# Side-chain substitutions in a minibinder against a Streptomyces DUF6907 protein

The target is a DUF6907 domain-containing protein from Streptomyces, and the sequence used may represent only one domain of it. Its site combines a helical segment, several strands bearing hydrophobic and aromatic side chains, and loops rich in acidic residues. The binder was an 81-residue miniprotein with three helices.

Target sequence: MSDRTDVRHEDARTINPAALSSEKVRAQLAGIPQRPTTEAADRPGKVTFFVRGVPVTVDEPEWCTGHSNLNVSNLSDIVHFGSSVEVPVPQPNGTAMPGMEVYLMQWPFAEPGGNSKPFMAVVDDETSEIAALDSVAGLAHADRLRAYADEVERKARHLAVYEAALKNGAQS

Starting binder sequence: LSGLRLRDGLSPEEVLERLAYAYNHYDMDGQDRWRAARLYRKFAEFLEEADPDDPDDLARIERMHNAIADFIEYLRRRYGR

Folding the sequences together gives this model.
Amino acid sequence: MSDRTDVRHEDARTINPAALSSEKVRAQLAGIPQRPTTEAADRPGKVTFFVRGVPVTVDEPEWCTGHSNLNVSNLSDIVHFGSSVEVPVPQPNGTAMPGMEVYLMQWPFAEPGGNSKPFMAVVDDETSEIAALDSVAGLAHADRLRAYADEVERKARHLAVYEAALKNGAQS
Amino acid sequence: LSGLRLRDGLSPEEVLERLAYAYNHYDMDGQDRWRAARLYRKFAEFLEEADPDDPDDLARIERMHNAIADFIEYLRRRYGR
Repeated sequence: MSDRTDVRHEDARTINPAALSSEKVRAQLAGIPQRPTTEAADRPGKVTFFVRGVPVTVDEPEWCTGHSNLNVSNLSDIVHFGSSVEVPVPQPNGTAMPGMEVYLMQWPFAEPGGNSKPFMAVVDDETSEIAALDSVAGLAHADRLRAYADEVERKARHLAVYEAALKNGAQS
Repeated sequence: LSGLRLRDGLSPEEVLERLAYAYNHYDMDGQDRWRAARLYRKFAEFLEEADPDDPDDLARIERMHNAIADFIEYLRRRYGR
């Protein structure tokens, strides 16, 4: 397929993503699972996947709220993940972008030598790299985040005092 | 953003095409497969909303494009034979 006719001058142009053909985007997504599903389990505590078309019903962890795809090529592709919490990162233009997501994950049928146990995933938003933590490491991570938040609060309060001093003509 | 050329001379759409090809043709392990799908979804969704005239959005497009390009190189080394 020729590139879109408008691309003949593309060296000098920037294309707004909203102008992208949705049909081309949909065609490319046809080979990749869409966003993880939020569909409910078939029965409480169970969910059915299709492994090469064969139905496989497995236990669903109580924390599970999603899966990447119910139709998979291998048992080892079966994944559970829970609800997420996200830390936004302020940007220079005043907006916030996602930085990291934290949620529980499990590949219950991991390949031999892999990890089939549940873990806490700390996922980088832009690279999708996972730091897989057990509960001890996850709690230690929470402690570090609390310490960081305390420092951030101290800096914000310091700035507020300084701003007030500037407004009143006082020096602090 | 077929007019925008980034690392290796690829547009954001072209890097997504290459990621989709890898996803569909490599027999990846579950974590790599999950990462490929997430990268695709996150970038495709951001591209729908991004304003390439906004320098912050453009910078994020470039970072996500490069992360996907790096991951594709990793996939090719690990599974591409």

All structures and changes in binding described here were predicted, and none was measured.

In the starting model, the binder's second helix made most of the contacts. Its Trp34 lay among target Tyr103, Met105, Trp107, Val123 and Ile130, while its Arg35, Arg38 and Lys42 paired with target carboxylates. The third helix ran beside target Asp125, Glu126 and Thr127. Substitutions always refer to the binder, and each variant was made from, and compared with, the best design so far.

## Arg41Tyr/Leu47Asn

With Arg41Tyr/Leu47Asn, the modelled interface deteriorated sharply, and no reliable pose was found. Arg41 had only grazed target Gln34, Arg35 and Pro36, and Leu47 had no consistent partner, so lost contacts explain little. A polar asparagine, poorly suited to helices, may have unsettled the binder's own fold.

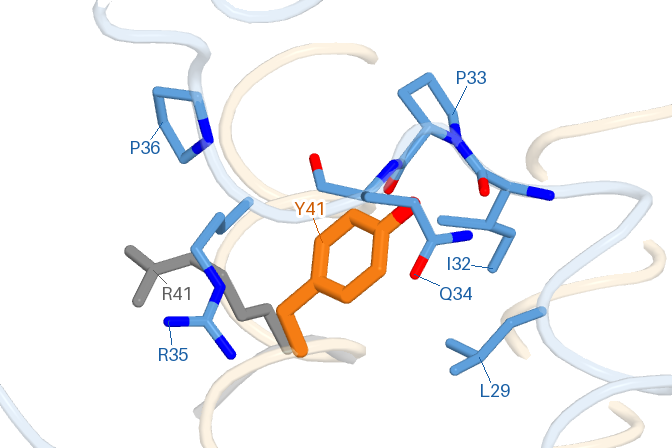
Arg41Tyr laid onto the earlier pose near target Gln34, Arg35 and Pro36, with the old side chain gray, the new one orange and target residues blue. Throughout, dashed lines are the polar contacts of just the one model drawn; some don't hold up in repeat predictions, and the text doesn't count them.

## Ala20Ile/Leu39Tyr

Ala20Ile/Leu39Tyr was far less likely to bind, by the model, and could not be placed with confidence. Ala20 had been just within reach of target Gln28 and Ile32, and Leu39 had rested against target Thr127 and Ser128. Both replacements were larger, and either might have crowded the interface.

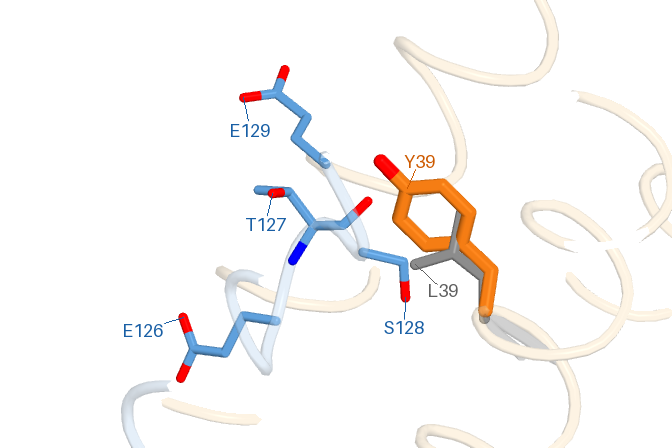
Leu39Tyr laid onto the earlier pose beside target Glu126, Thr127, Ser128 and Glu129.

## Gly3Tyr/Arg38Gln/Tyr40Val

Gly3Tyr/Arg38Gln/Tyr40Val came out far behind in the prediction, with its position on the target unresolved. Arg38 had formed salt bridges with target Glu101 and Asp125, which neutral glutamine cannot do. Tyr40 had covered target Leu29 and Ile32, a surface that valine might not reach. Gly3, in a loop, had no regular contact.

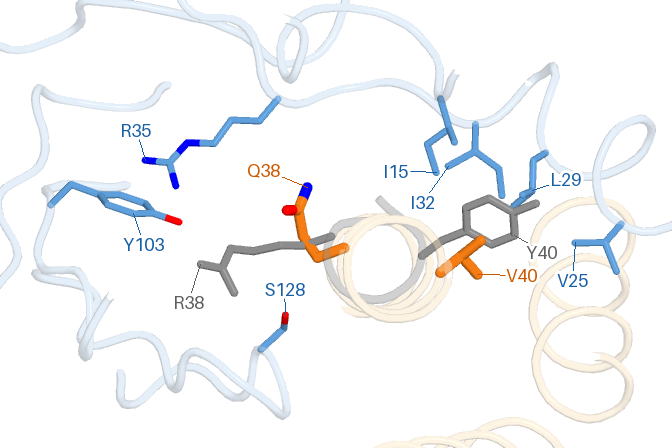
Arg38Gln and Tyr40Val with target Leu29, Ile32, Tyr103 and Ser128.

## Val15Ile/Ala44Gln/Met64Arg

The modelled interface improved with Val15Ile/Ala44Gln/Met64Arg, which became the best design so far. Met64 had simply leaned on target Glu126. Arg64 kept that contact and added a salt bridge and a backbone hydrogen bond with target Asp125, although the binder shifted and its Arg38 and Arg60 lost their bridges to that aspartate. Ile15 made no steady contact, and Gln44 only brushed target Arg26. A positive charge beside the acidic loop was the most plausible benefit, but it was not tested alone.

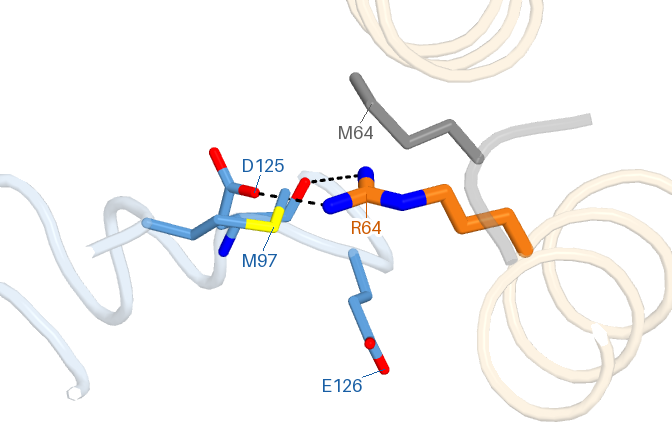
Met64Arg with target Met97, Asp125 and Glu126.

## Tyr23Phe

Tyr23Phe was about level by the score and was not retained. The pose moved, but neither ring at this first-helix position held a steady contact, suggesting that the hydroxyl contributed little.

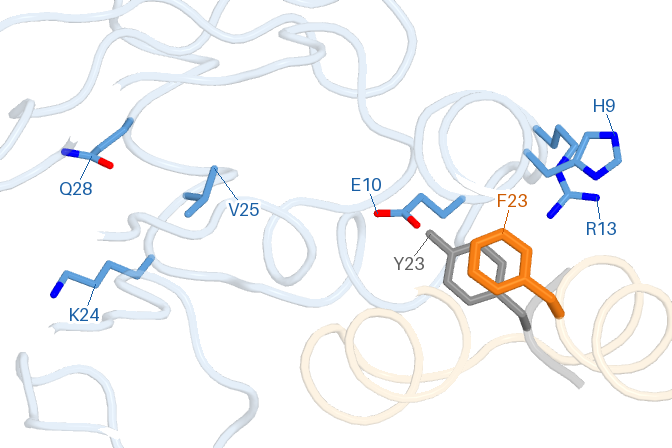
Tyr23Phe near target Lys24, Val25 and Gln28.

## Tyr23Arg/Asn24Glu/Arg64Met

Tyr23Arg/Asn24Glu/Arg64Met was inferior by the score. Restoring methionine removed both polar links from position 64 to target Asp125, although binder Arg60 regained its bridge there. Arg23 found no partner, and Glu24 lost the faint contact of Asn24 with target Pro17. The result was consistent with a useful Arg64, without isolating it.

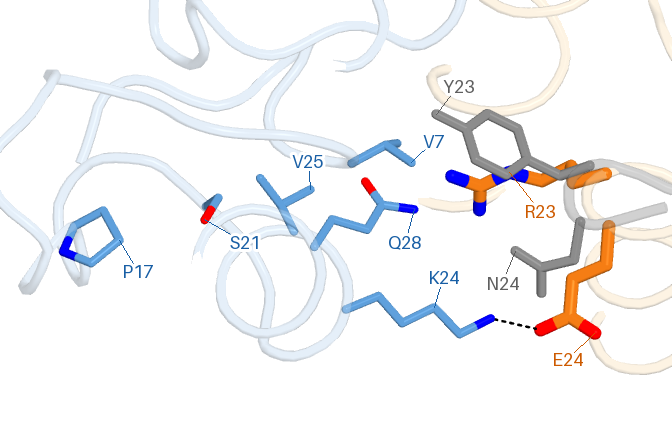
Tyr23Arg and Asn24Glu near target Pro17, Lys24, Val25 and Gln28.

## Gln31Glu/Arg38His

For Gln31Glu/Arg38His, the modelled interface deteriorated greatly. Glu31 stayed against target Trp107, but brought a negative charge to an already acidic site. His38 hydrogen-bonded to target Tyr103 and Ser128 and gave up the salt bridge with target Glu101, which binder Lys42 took over. Both substitutions made the second helix less positive, a possible reason for the decline.

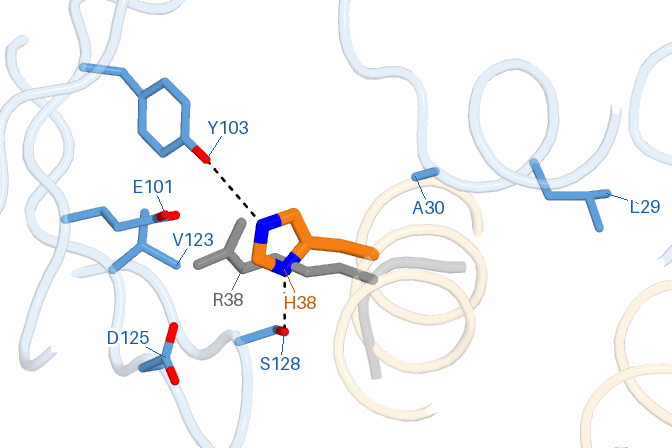
Arg38His with target Glu101, Tyr103, Asp125 and Ser128.

## Phe46Pro/Arg63His/Ala67Val

Phe46Pro/Arg63His/Ala67Val finished well behind in the prediction. Pro46 lost the contact of Phe46 with target Met97 and probably distorted the second helix, since proline lacks a backbone amide hydrogen. His63 still touched target Glu126 but formed no salt bridge, while Val67, like alanine, lay against target Thr127. Binder Arg64 also lost its hydrogen bond to the backbone of target Asp125.

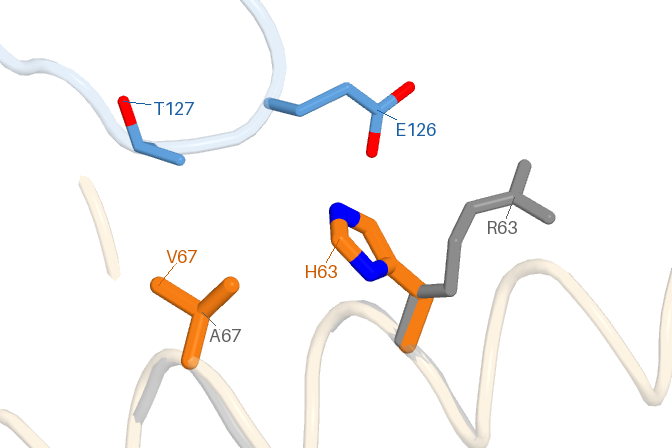
Ala67Val and Arg63His beside target Glu126 and Thr127, with the old binder laid onto the new pose.

## Arg18Lys/Arg38His/Arg64Met

By the model, Arg18Lys/Arg38His/Arg64Met was less likely to bind. Position 18 had no steady contact with either side chain. His38 exchanged the salt bridge to target Glu101 for a hydrogen bond, and Met64 let go of target Asp125. New bridges from binder Lys42 to target Glu86 and Glu101 apparently did not compensate.

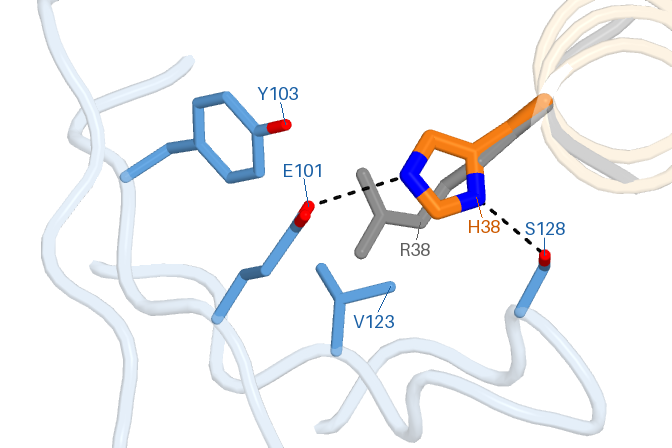
Arg38His among target Glu101, Tyr103, Val123 and Ser128, with the old binder laid onto the new pose.

## Tyr23Phe/Asp56Tyr

Tyr23Phe/Asp56Tyr proved superior by the score and was carried forward. Asp56, in the third helix, had touched target Pro92. Tyr56 lay against both Pro92 and neighbouring Gln91 and hydrogen-bonded to the latter, whereas Phe23 only skimmed target Gln28. Because Tyr23Phe alone had made no clear difference, the gain probably came from Tyr56, whose ring offers proline a broad nonpolar face.

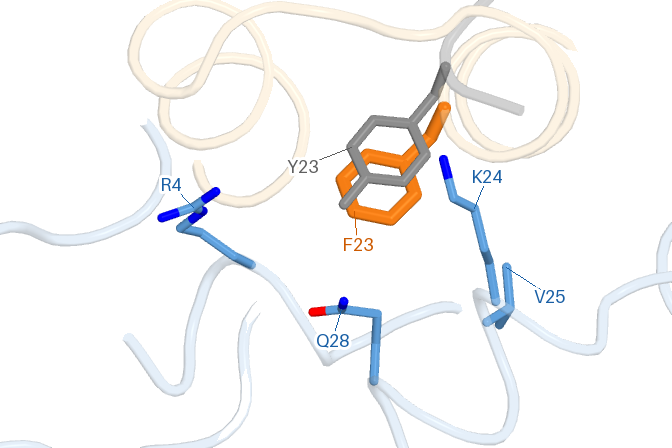
Tyr23Phe near target Lys24, Val25 and Gln28.

## Met28Glu/Gln31Met/Trp34His

The modelled interface deteriorated with Met28Glu/Gln31Met/Trp34His. Glu28 lost a marginal loop contact with target Asn74, while Met31 extended beyond target Trp107 to Phe119 and Ile130. His34 kept target Met105, Trp107 and Ile130, exchanged Val123 for Phe81, and hydrogen-bonded to Tyr103. The contacts alone did not explain the decline, though the smaller, more polar ring may have covered this hydrophobic patch less well.

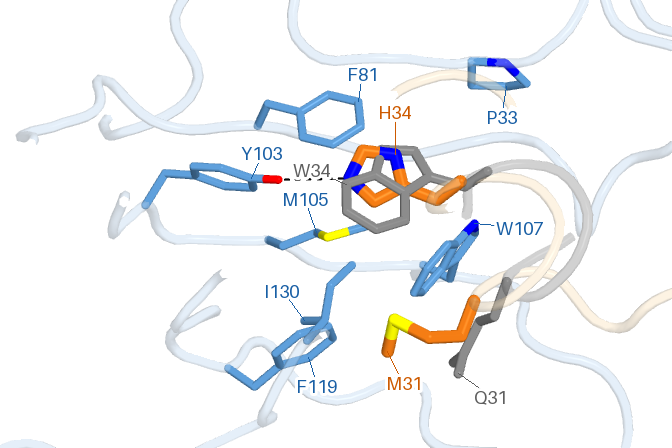
Trp34His and Gln31Met with target Phe81, Tyr103, Met105, Trp107, Phe119 and Ile130.

## Trp34Glu/Tyr40Phe

Trp34Glu/Tyr40Phe was markedly inferior by the score and yielded no trustworthy complex. Trp34 had nestled among target Met105, Trp107, Val123 and Ile130, where burying a carboxylate would be costly. Tyr40 had no steady contact in the best design so far and lost only its hydroxyl, making Glu34 the likelier cause.

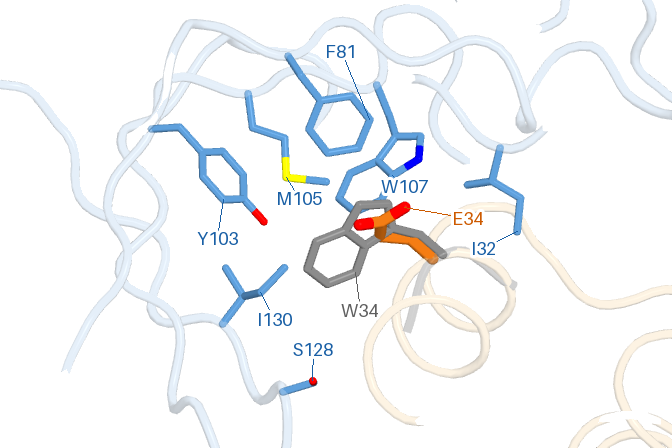
Trp34Glu among target Phe81, Tyr103, Met105, Trp107 and Ile130.

## Arg38His

On its own, Arg38His came out behind in the prediction. Histidine hydrogen-bonded to target Glu101 and Ser128, but lost the salt bridge to Glu101, the hydrogen bond to the Asp124 backbone and the contact with Val123. The shorter, largely neutral side chain seemed unable to replace the reach and charge of arginine.

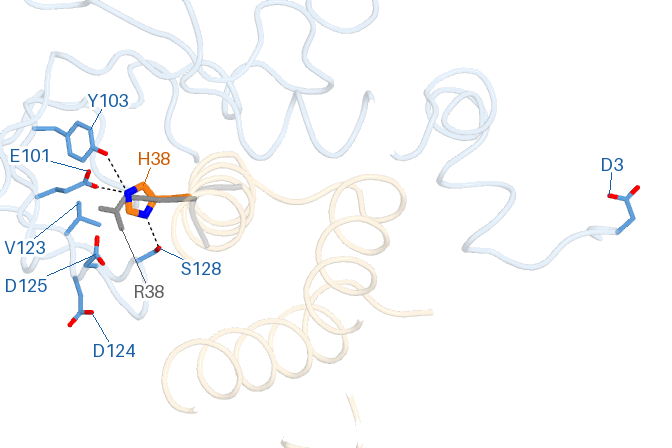
Arg38His with target Glu101, Val123, Asp124 and Ser128.

## Asn24Asp

Asn24Asp was more likely to bind, by the model, and became the best design so far. Asn24 had lacked a steady partner, whereas Asp24 rested against target Val25. As the pose shifted, binder Arg33 and Ala37 met target Ile32 and Leu29, respectively, and binder Trp34 hydrogen-bonded to target Gln34. Losses included the contact of binder Phe46 with target Met97. Asp24 formed no salt bridge, so the benefit may have come from reseating the binder.

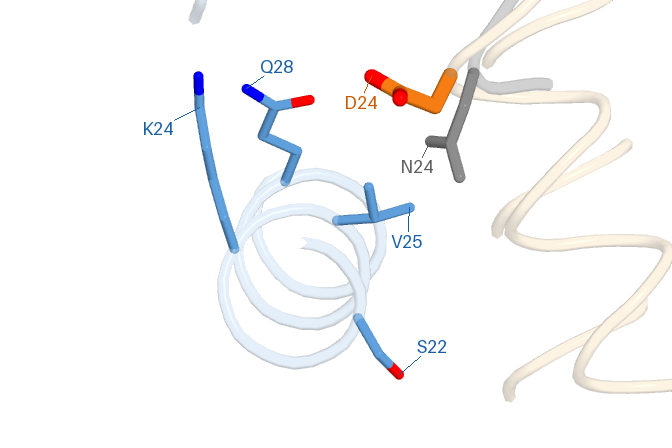
Asn24Asp near target Ser22, Lys24, Val25 and Gln28.

## Ala37Arg/Arg38Lys

Ala37Arg/Arg38Lys fell far behind in the prediction. Lys38 preserved the salt bridge to target Glu101 but not the hydrogen bond to Ser128. Arg37 put a long, charged side chain where alanine had met hydrophobic target Leu29 and Ile32. Binder Phe23 and Arg33 both lost contact with that isoleucine, suggesting crowding, although the two substitutions were not separated.

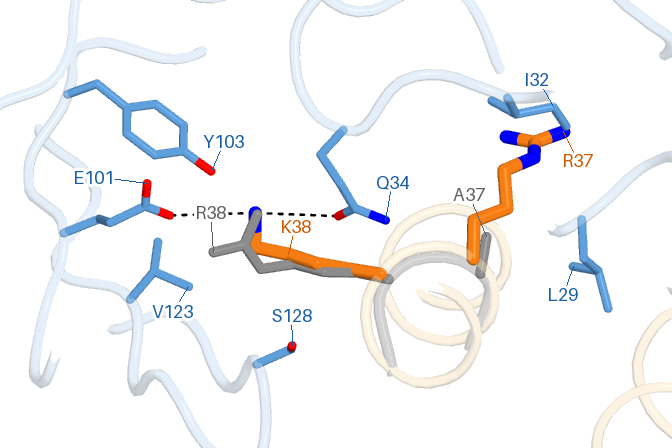
Arg38Lys and Ala37Arg with target Leu29, Ile32, Glu101 and Ser128.

## Gln31Arg/Arg35Tyr/Arg41Lys

Gln31Arg/Arg35Tyr/Arg41Lys was much less likely to bind, by the model, which settled on no dependable arrangement. Arg35 had bridged to target Glu129 and hydrogen-bonded to the Thr127 backbone, and tyrosine could not supply its charge. Gln31 had lain against target Trp107, and Arg41 had scarcely reached target Gln34. Losing Arg35 was a plausible but unproven cause.

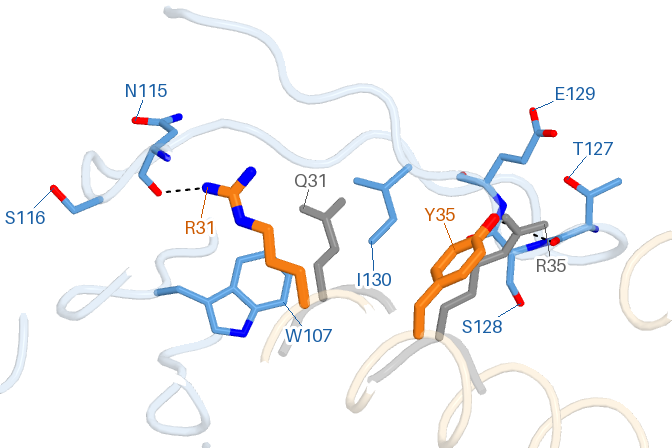
Arg35Tyr and Gln31Arg with target Trp107, Thr127, Ser128 and Glu129.

## The final design and what the target favors

The best design overall carried Val15Ile/Tyr23Phe/Asn24Asp/Ala44Gln/Asp56Tyr/Met64Arg. It was far superior to the start by the score, and its interface was predicted with confidence.

Final binder sequence: LSGLRLRDGLSPEEILERLAYAFDHYDMDGQDRWRAARLYRKFQEFLEEADPDDPYDLARIERRHNAIADFIEYLRRRYGR

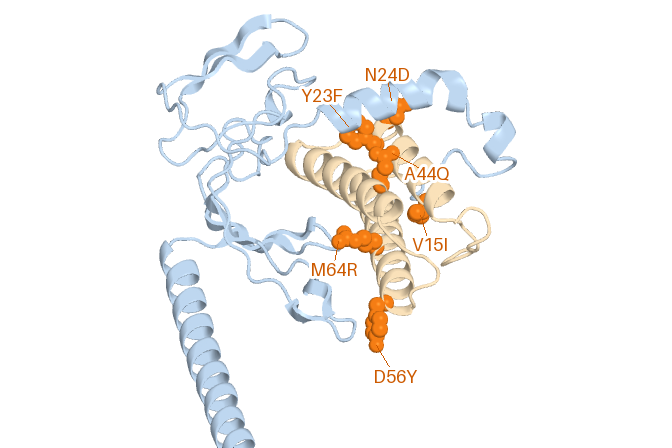
The final complex, with the target pale blue, the binder pale orange and the side chains that differ from the start as orange spheres.

The predictions favored a large aromatic side chain at binder position 34, against target Met105, Trp107 and Ile130, with positive charges nearby. Binder Arg35 paired with target Glu129, Arg38 with Glu101, Lys42 and Arg64 with Asp125, and Arg63 with Glu126. The evidence was most direct for Arg38, where histidine alone was a setback. At the edges, the model preferred binder Tyr56 beside target Pro92 and Asp24 beside target Val25, while binder Phe23, Ala37 and Tyr40 covered the surface around target Leu29.

The predictions argued against removing the interface arginines, placing polar or charged residues at position 34, enlarging Ala37 or Leu39, and putting proline in the second helix. Most of these cautions rested on combined substitutions and remained inferences.